# Swaps in a nanobody against an ABC transporter STAS component

The target was the cytoplasmic STAS component of the ABC transporter that maintains outer-membrane lipid asymmetry.

Target sequence: MSESLSWMQTGDTLALSGELDQDVLLPLWEMREEAVKGITCIDLSRVSRVDTGGLALLLHLIDLAKKQGNNVTLQG

Starting nanobody, numbered sequentially: QVQLVESGGGLVQAGDSLRLSCAASGRTSGLLRMAWFRQAPGKEREFVAAINTIDGSTYYADSVRGRFTISKDNAKNTVNLRMNSLKSEDTAIYYCAAANHNLESVLYKVKGYHYWGQGTQVTVSS

The predicted pose of the binder on its target:
Amino acid sequence: MSESLSWMQTGDTLALSGELDQDVLLPLWEMREEAVKGITCIDLSRVSRVDTGGLALLLHLIDLAKKQGNNVTLQG
Amino acid sequence: QVQLVESGGGLVQAGDSLRLSCAASGRTSGLLRMAWFRQAPGKEREFVAAINTIDGSTYYADSVRGRFTISKDNAKNTVNLRMNSLKSEDTAIYYCAAANHNLESVLYKVKGYHYWGQGTQVTVSS
Repeated sequence: MSESLSWMQTGDTLALSGELDQDVLLPLWEMREEAVKGITCIDLSRVSRVDTGGLALLLHLIDLAKKQGNNVTLQG
Repeated sequence: QVQLVESGGGLVQAGDSLRLSCAASGRTSGLLRMAWFRQAPGKEREFVAAINTIDGSTYYADSVRGRFTISKDNAKNTVNLRMNSLKSEDTAIYYCAAANHNLESVLYKVKGYHYWGQGTQVTVSS
């Protein structure tokens, strides 16, 4: 059973926690535009596992932030 | 993944108080926000109150501010809504909701919540 995925904005950083896998990513996918609004950094230091679905989501979040006018760096 | 169960609804008189509880079970470690919404007959579900589980910040709809208090019992994964000075306008089904994020841009919106309880009826007679 995959750990839940959670996310929080602090300043311009989006911090993800838990597992980034296809079994738990749907809530973040549904909120993706809100999650990356104003973000220049995605912090992965509390992410314990990433599968191919999670990686695809991450790439999409970076692209979506860029379309909103923000370059995003990854940390952790 | 997360189950939410409301309790505490009932029939009361205007001016009375009532306490709702919402118990969360399942994959609750990722829950960062819990909230109450309500739906009166023929109306859309509307925001009542929310609490951020990390810093304890609370948020209220204007129609309930000063009368309702949301609180969380971290040890039991329960959220309570204490409703004082009830009015007939408060009659509705009250739903517990939860989310894995702290995003304020969707705090007041149904779309900001992914887990919902079955609802508990509150009826306030004059």

All structures and binding effects described here were computed, and none were measured.

## S to N at position 29, L to M at 32, N to V at 102

In the binder's CDR1, S29 grazed target S4 and L32 rested against target S6 and M8. In CDR3, N102 touched target M8 and hydrogen-bonded to the Q9 backbone. This variant scored below its parent, the starting design, and was dropped. It gave no reliable pose, though valine's inability to make side-chain hydrogen bonds may have mattered.

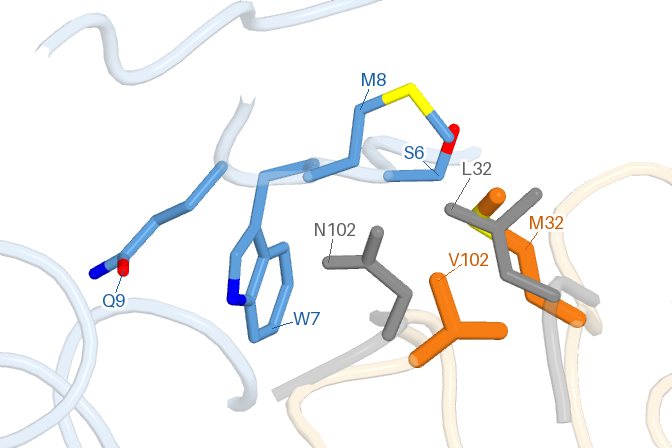
L to M at 32 and N to V at 102 beside target S6 to Q9, with old side chains gray, new ones orange and target residues blue. Here and below, any dashes link polar atoms that lie close in one sampled model; a bond that most other predictions lack is treated as absent in the text.

## N to Q at position 100, N to D at 102, H to W at 114

Binder N100 lay against target strand residues S6 and W7 and bonded to the L5 and W7 backbones. N102 held target M8 and Q9, while H114 touched target helix residues P27 and M31 and hydrogen-bonded to E30.

Predicted binding was stronger, and this became the parent. Q100 gave up the L5 bond but reached target P27, and D102 kept asparagine's contacts. W114 covered target L26, P27 and E30, losing M31 and the hydrogen bond. Its broad ring plausibly buried more helix surface, although no swap was tested alone.

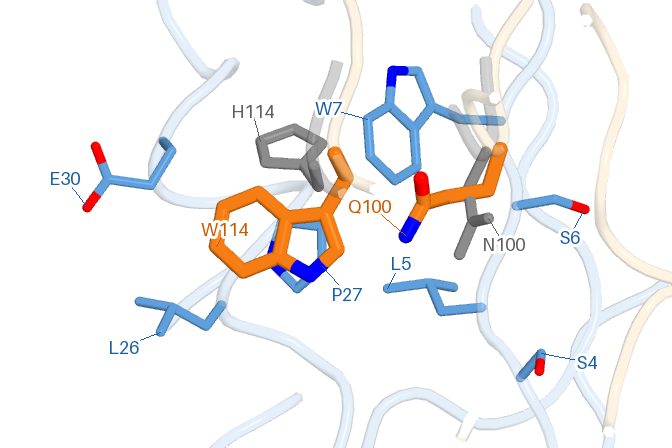
N to Q at 100 and H to W at 114, with target S4 to W7, L26, P27 and E30.

## H to N at position 101, W to A at 114

Binder H101 sat against target W7 and M31, and W114 against L26, P27 and E30. The variant fell far below the parent. N101 kept only W7 and A114 only P27. Shrinking both side chains probably cost more packing than a new bond from binder Q100 to the target L5 backbone could repay.

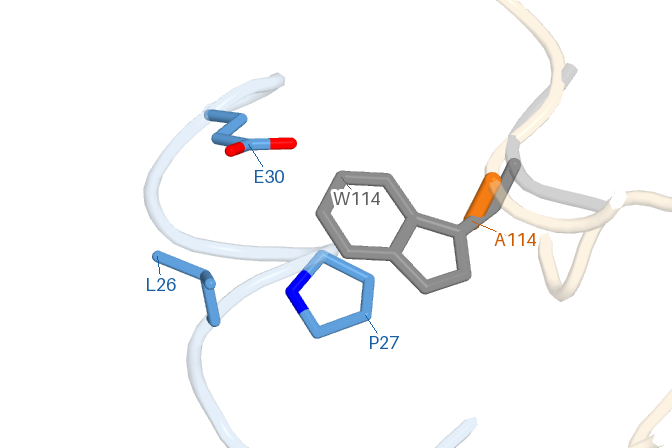
W to A at 114, with target L26, P27 and E30.

## H to L at position 101, L to F at 103, S to H at 105

In CDR3, H101 touched target W7 and M31, L103 nestled among W7, Q9, E34 and A35, and S105 brushed E34. Predicted binding weakened sharply. No dependable pose emerged, so crowding by the larger rings remained a guess.

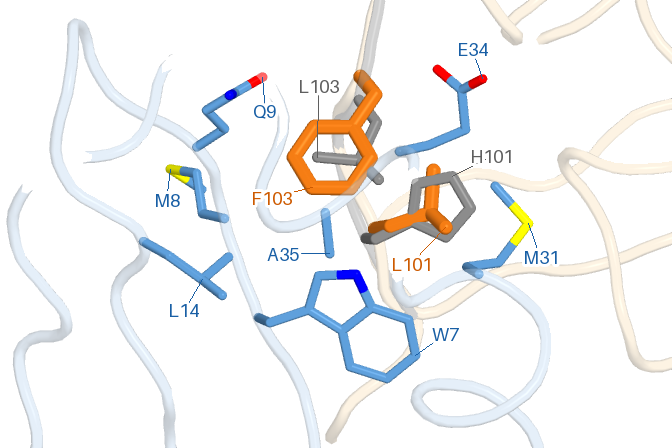
L to F at 103 and H to L at 101, with target W7, Q9, M31, E34 and A35.

## L to I at position 32, S to N at 105

Binder L32 leaned on target S6 and M8, and S105 hardly reached target E34. The pair scored above the parent and was carried forward. I32 kept the same partners, while N105 packed against E34 and hydrogen-bonded to its backbone. The longer amide's reach seemed the likeliest gain, even though binder H101 lost target M31.

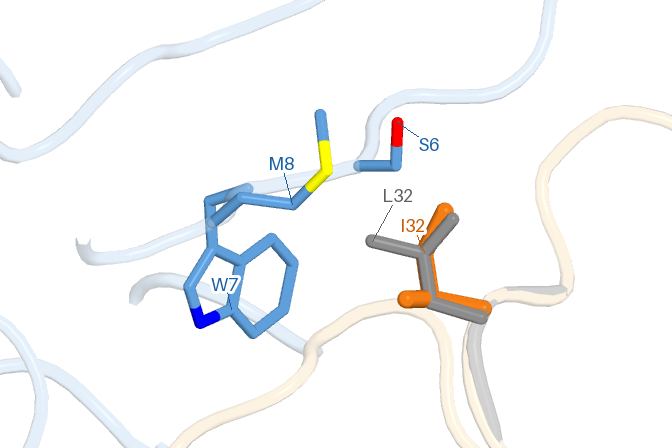
L to I at 32, with target S6, W7 and M8.

## I to L at position 32, I to E at 54, Q to N at 100

Binder I32 touched target S6 and M8, I54 in CDR2 skimmed M8, and Q100 spanned S6, W7 and P27. Predicted binding was much weaker. L32 and E54 kept their predecessors' contacts, and N100 traded P27 for the target L5 backbone bond. Shorter reach, or a charge near methionine, may have hurt, but the contacts hardly explained so large a drop.

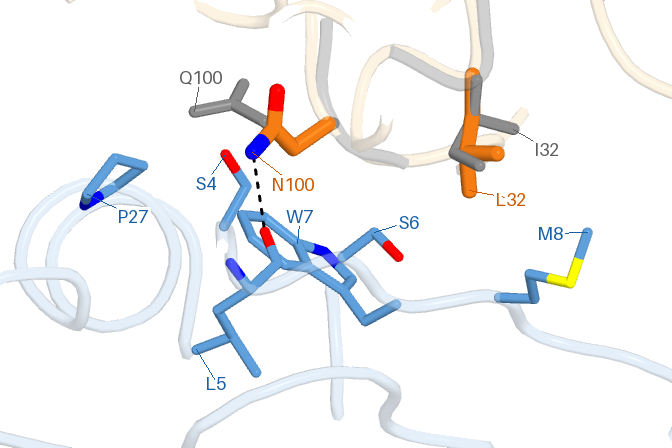
Q to N at 100 and I to L at 32, with target S4 to M8 and P27.

## I to N at position 54, H to F at 101, N to S at 105

Binder I54 lay at the edge of target M8, H101 touched W7, and N105 bonded to the E34 backbone. This combination scored well below the parent. F101 regained target M31, but N54 lost contact, S105 lost the bond, and the unchanged binder D102 released target M8 and Q9. The phenyl ring may have displaced its neighbour in the loop.

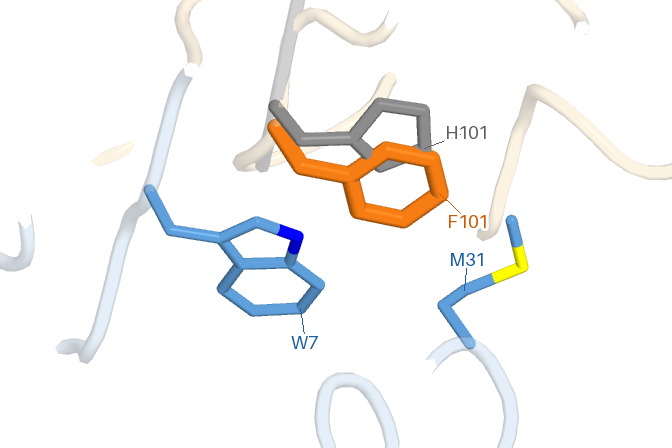
H to F at 101, with target W7 and M31.

## I to Y at position 54, H to Y at 101, K to G at 111

Binder I54 grazed target M8, H101 met W7, and K111 in CDR3 formed a salt bridge with E34. Predicted binding dropped steeply, and the pose was uncertain. Glycine could not pair with the glutamate, one possible cause among the three swaps.

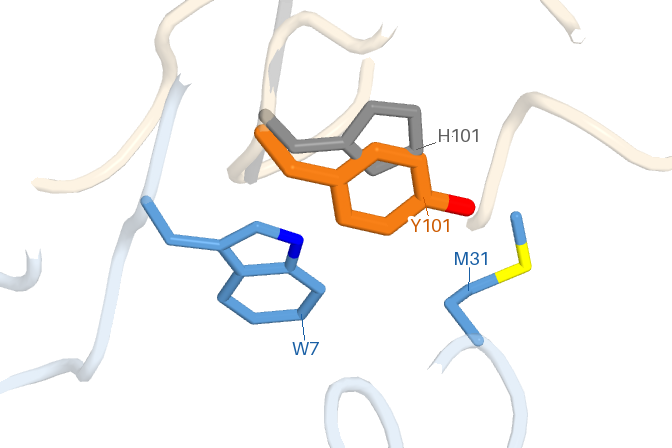
H to Y at 101, with target W7 and M31.

## I to R at position 54, D to N at 102, K to Y at 111

Binder I54 skimmed target M8 and K111 paired with E34. D102 touched target M8 and bonded to the W7 and Q9 backbones. The result was a score far below the parent's.

R54 only brushed target S6 and M8, and N102 lacked the W7 bond. Y111 replaced the salt bridge with a neutral hydrogen bond, and binder N105 lost its own bond to E34. This looser hold on E34 probably contributed, despite binder L103 picking up target Q9.

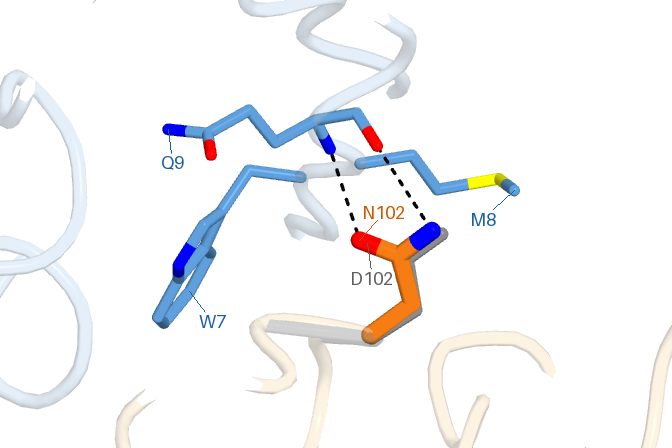
D to N at 102, with target W7, M8 and Q9.

## G to N at position 30, N to D at 52, E to P at 104

Binder G30 in CDR1 lightly touched target S4 and S6. Neither N52 in CDR2 nor E104 in CDR3 had a steady partner. Predicted binding strengthened, making this the new parent.

N30 packed against target S4 and bonded to the L5 backbone, P104 met target Q9, and D52 stayed out of contact. Binder N105 kept its E34 bond but lost the packing. The new contacts probably helped, and proline may also have stiffened CDR3.

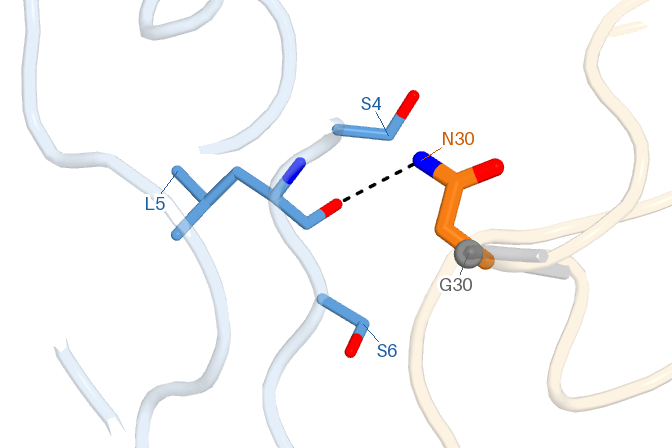
G to N at 30, with target S4, L5 and S6.

## N to S at position 30, P to E at 104, W to A at 114

Binder N30 held target S4 and L5, P104 touched Q9, and W114 covered L26, P27 and E30. The variant scored far lower than its parent. S30 kept only S4, while E104 and A114 had no steady contacts. Binder Q100 picked up the L5 bond, apparently too little to offset losses at three sites.

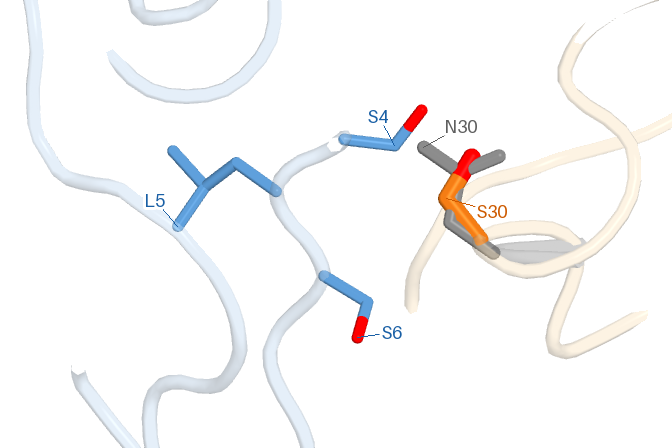
N to S at 30, with target S4, L5 and S6.

## D to R at position 102, G to I at 112, W to N at 114

In CDR3, D102 engaged target M8 and Q9, G112 grazed M31, and W114 lay over L26, P27 and E30. Predicted binding was far weaker. Without a trustworthy pose, the effects of charge reversal, added bulk and the missing ring could not be separated.

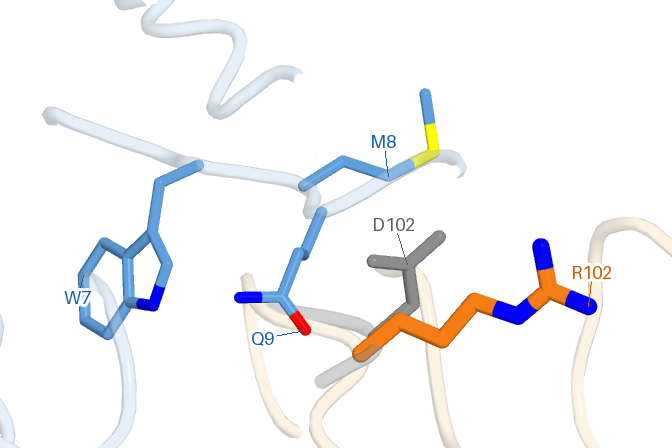
D to R at 102, with target W7, M8 and Q9.

## P to N at position 104, N to S at 105, W to Y at 114

Binder P104 touched target Q9, N105 bonded to the E34 backbone, and W114 spanned L26, P27 and E30. These swaps scored below the parent. N104 lost contact, S105 merely brushed E34, and Y114 retained only P27, suggesting that a smaller aromatic could not cover the same patch.

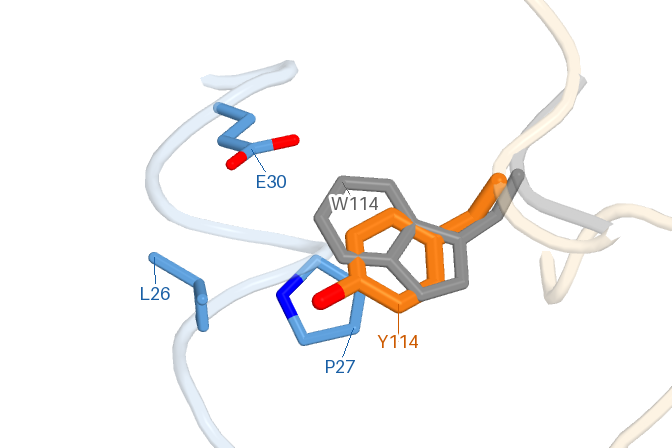
W to Y at 114, with target L26, P27 and E30.

## K to F at position 111, G to Q at 112, W to R at 114

Binder K111 paired with target E34, G112 skimmed M31, and W114 rested on L26, P27 and E30. The score fell far below the parent's, with no convincing pose. Removing both the lysine's charge and the tryptophan's flat face plausibly undermined the hold on the helical surface.

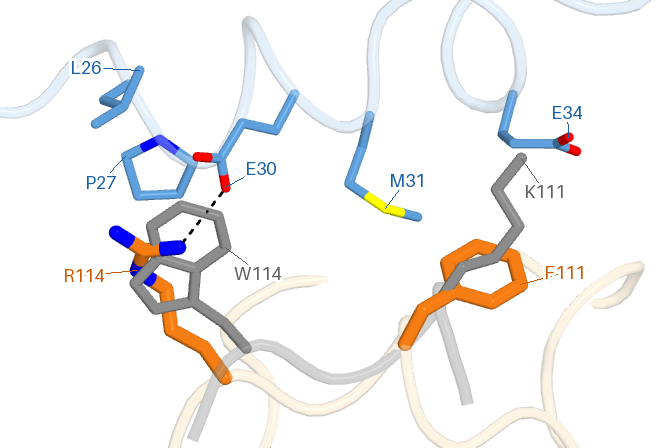
W to R at 114 and K to F at 111, with target L26, P27, E30, M31 and E34.

## N to S at position 30, D to S at 102, N to S at 105

Binder N30, D102 and N105 hydrogen-bonded to the target backbone at L5, Q9 and E34, respectively. Predicted binding became much weaker. The serines made only glancing contacts, probably being too short for those bonds. Binder R27 also lost target M1, and P104 lost Q9.

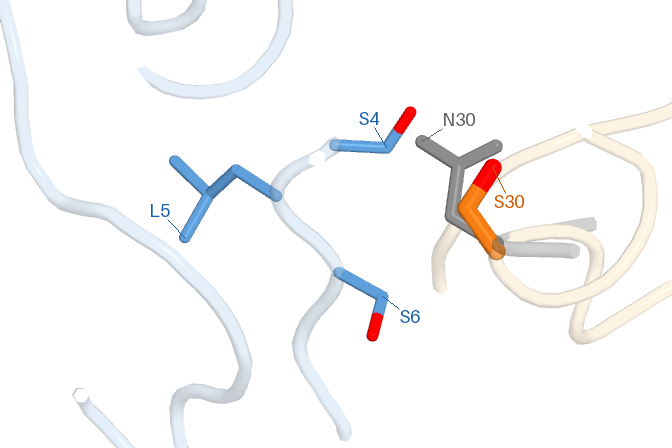
N to S at 30, with target S4, L5 and S6.

## N to S at position 30, I to M at 32, P to I at 104

Binder N30 engaged target S4 and L5, I32 touched S6 and M8, and P104 met Q9. Predicted binding was weaker than the parent's. M32 kept both partners, but S30 lost the L5 bond and I104 lost Q9, making those two the likelier causes.

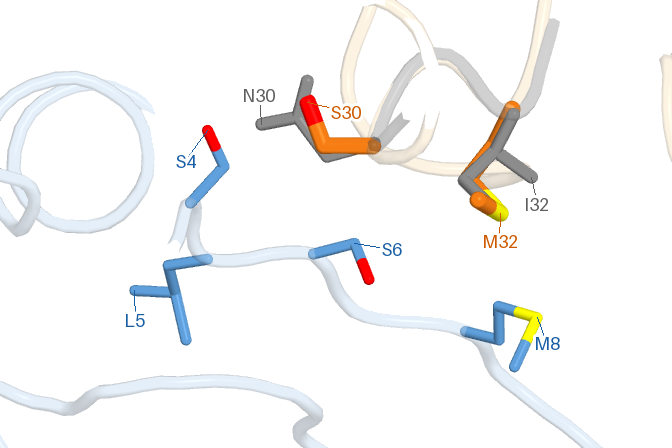
N to S at 30 and I to M at 32, with target S4, L5, S6 and M8.

## R to H at position 27, D to S at 102, N to K at 105

Binder R27 in CDR1 lay against target M1, D102 held M8 and Q9, and N105 bonded to E34. This variant scored far beneath the parent. H27 only grazed M1, S102 kept just a main-chain bond to target W7, and K105 shifted to target K37. The lost bonds and neighbouring positive charges probably both counted against it.

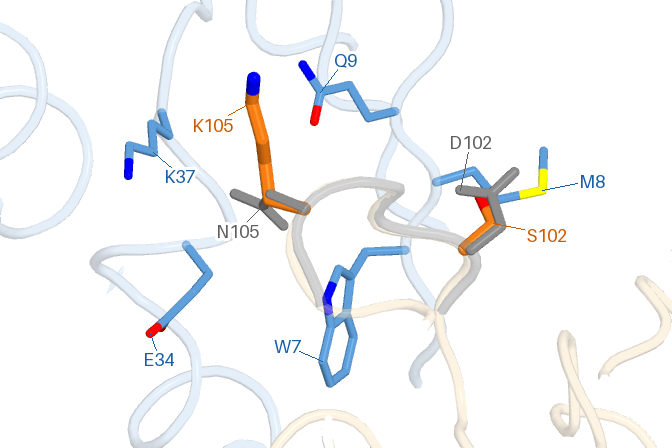
D to S at 102 and N to K at 105, with target W7, M8, Q9, E34 and K37.

## What this target wants from a binder

The best design carried N30, I32, D52, Q100, D102, P104, N105 and W114. It scored far above the start, with a confidently modelled interface.

Final sequence: QVQLVESGGGLVQAGDSLRLSCAASGRTSNLIRMAWFRQAPGKEREFVAAIDTIDGSTYYADSVRGRFTISKDNAKNTVNLRMNSLKSEDTAIYYCAAAQHDLPNVLYKVKGYWYWGQGTQVTVSS

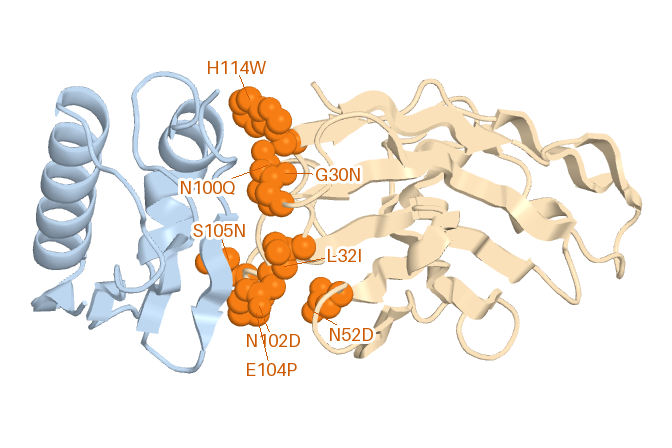
The final complex, with the target pale blue, the binder pale orange and changed side chains as orange spheres.

The predictions favored a CDR3 bridging the target's S6 to Q9 strand and its adjacent helical surface. Binder Q100 paired its backbone with target W7 and reached P27, while H101 and L103 also packed against W7. Compact side chains, I32 and P104, suited target M8 and Q9. The helical side favored a broad tryptophan at binder position 114, the unchanged V106 against target M31 and E34, and a positive K111 opposite E34.

The predictions also favored medium-length polar side chains that reached the target backbone: binder N30 to L5, D102 to Q9 and N105 to E34. They disfavored variants that shortened these to serine, replaced W114, removed the K111 charge, or altered H101 or I54. Because swaps always came in groups, these preferences remained inferences about individual positions.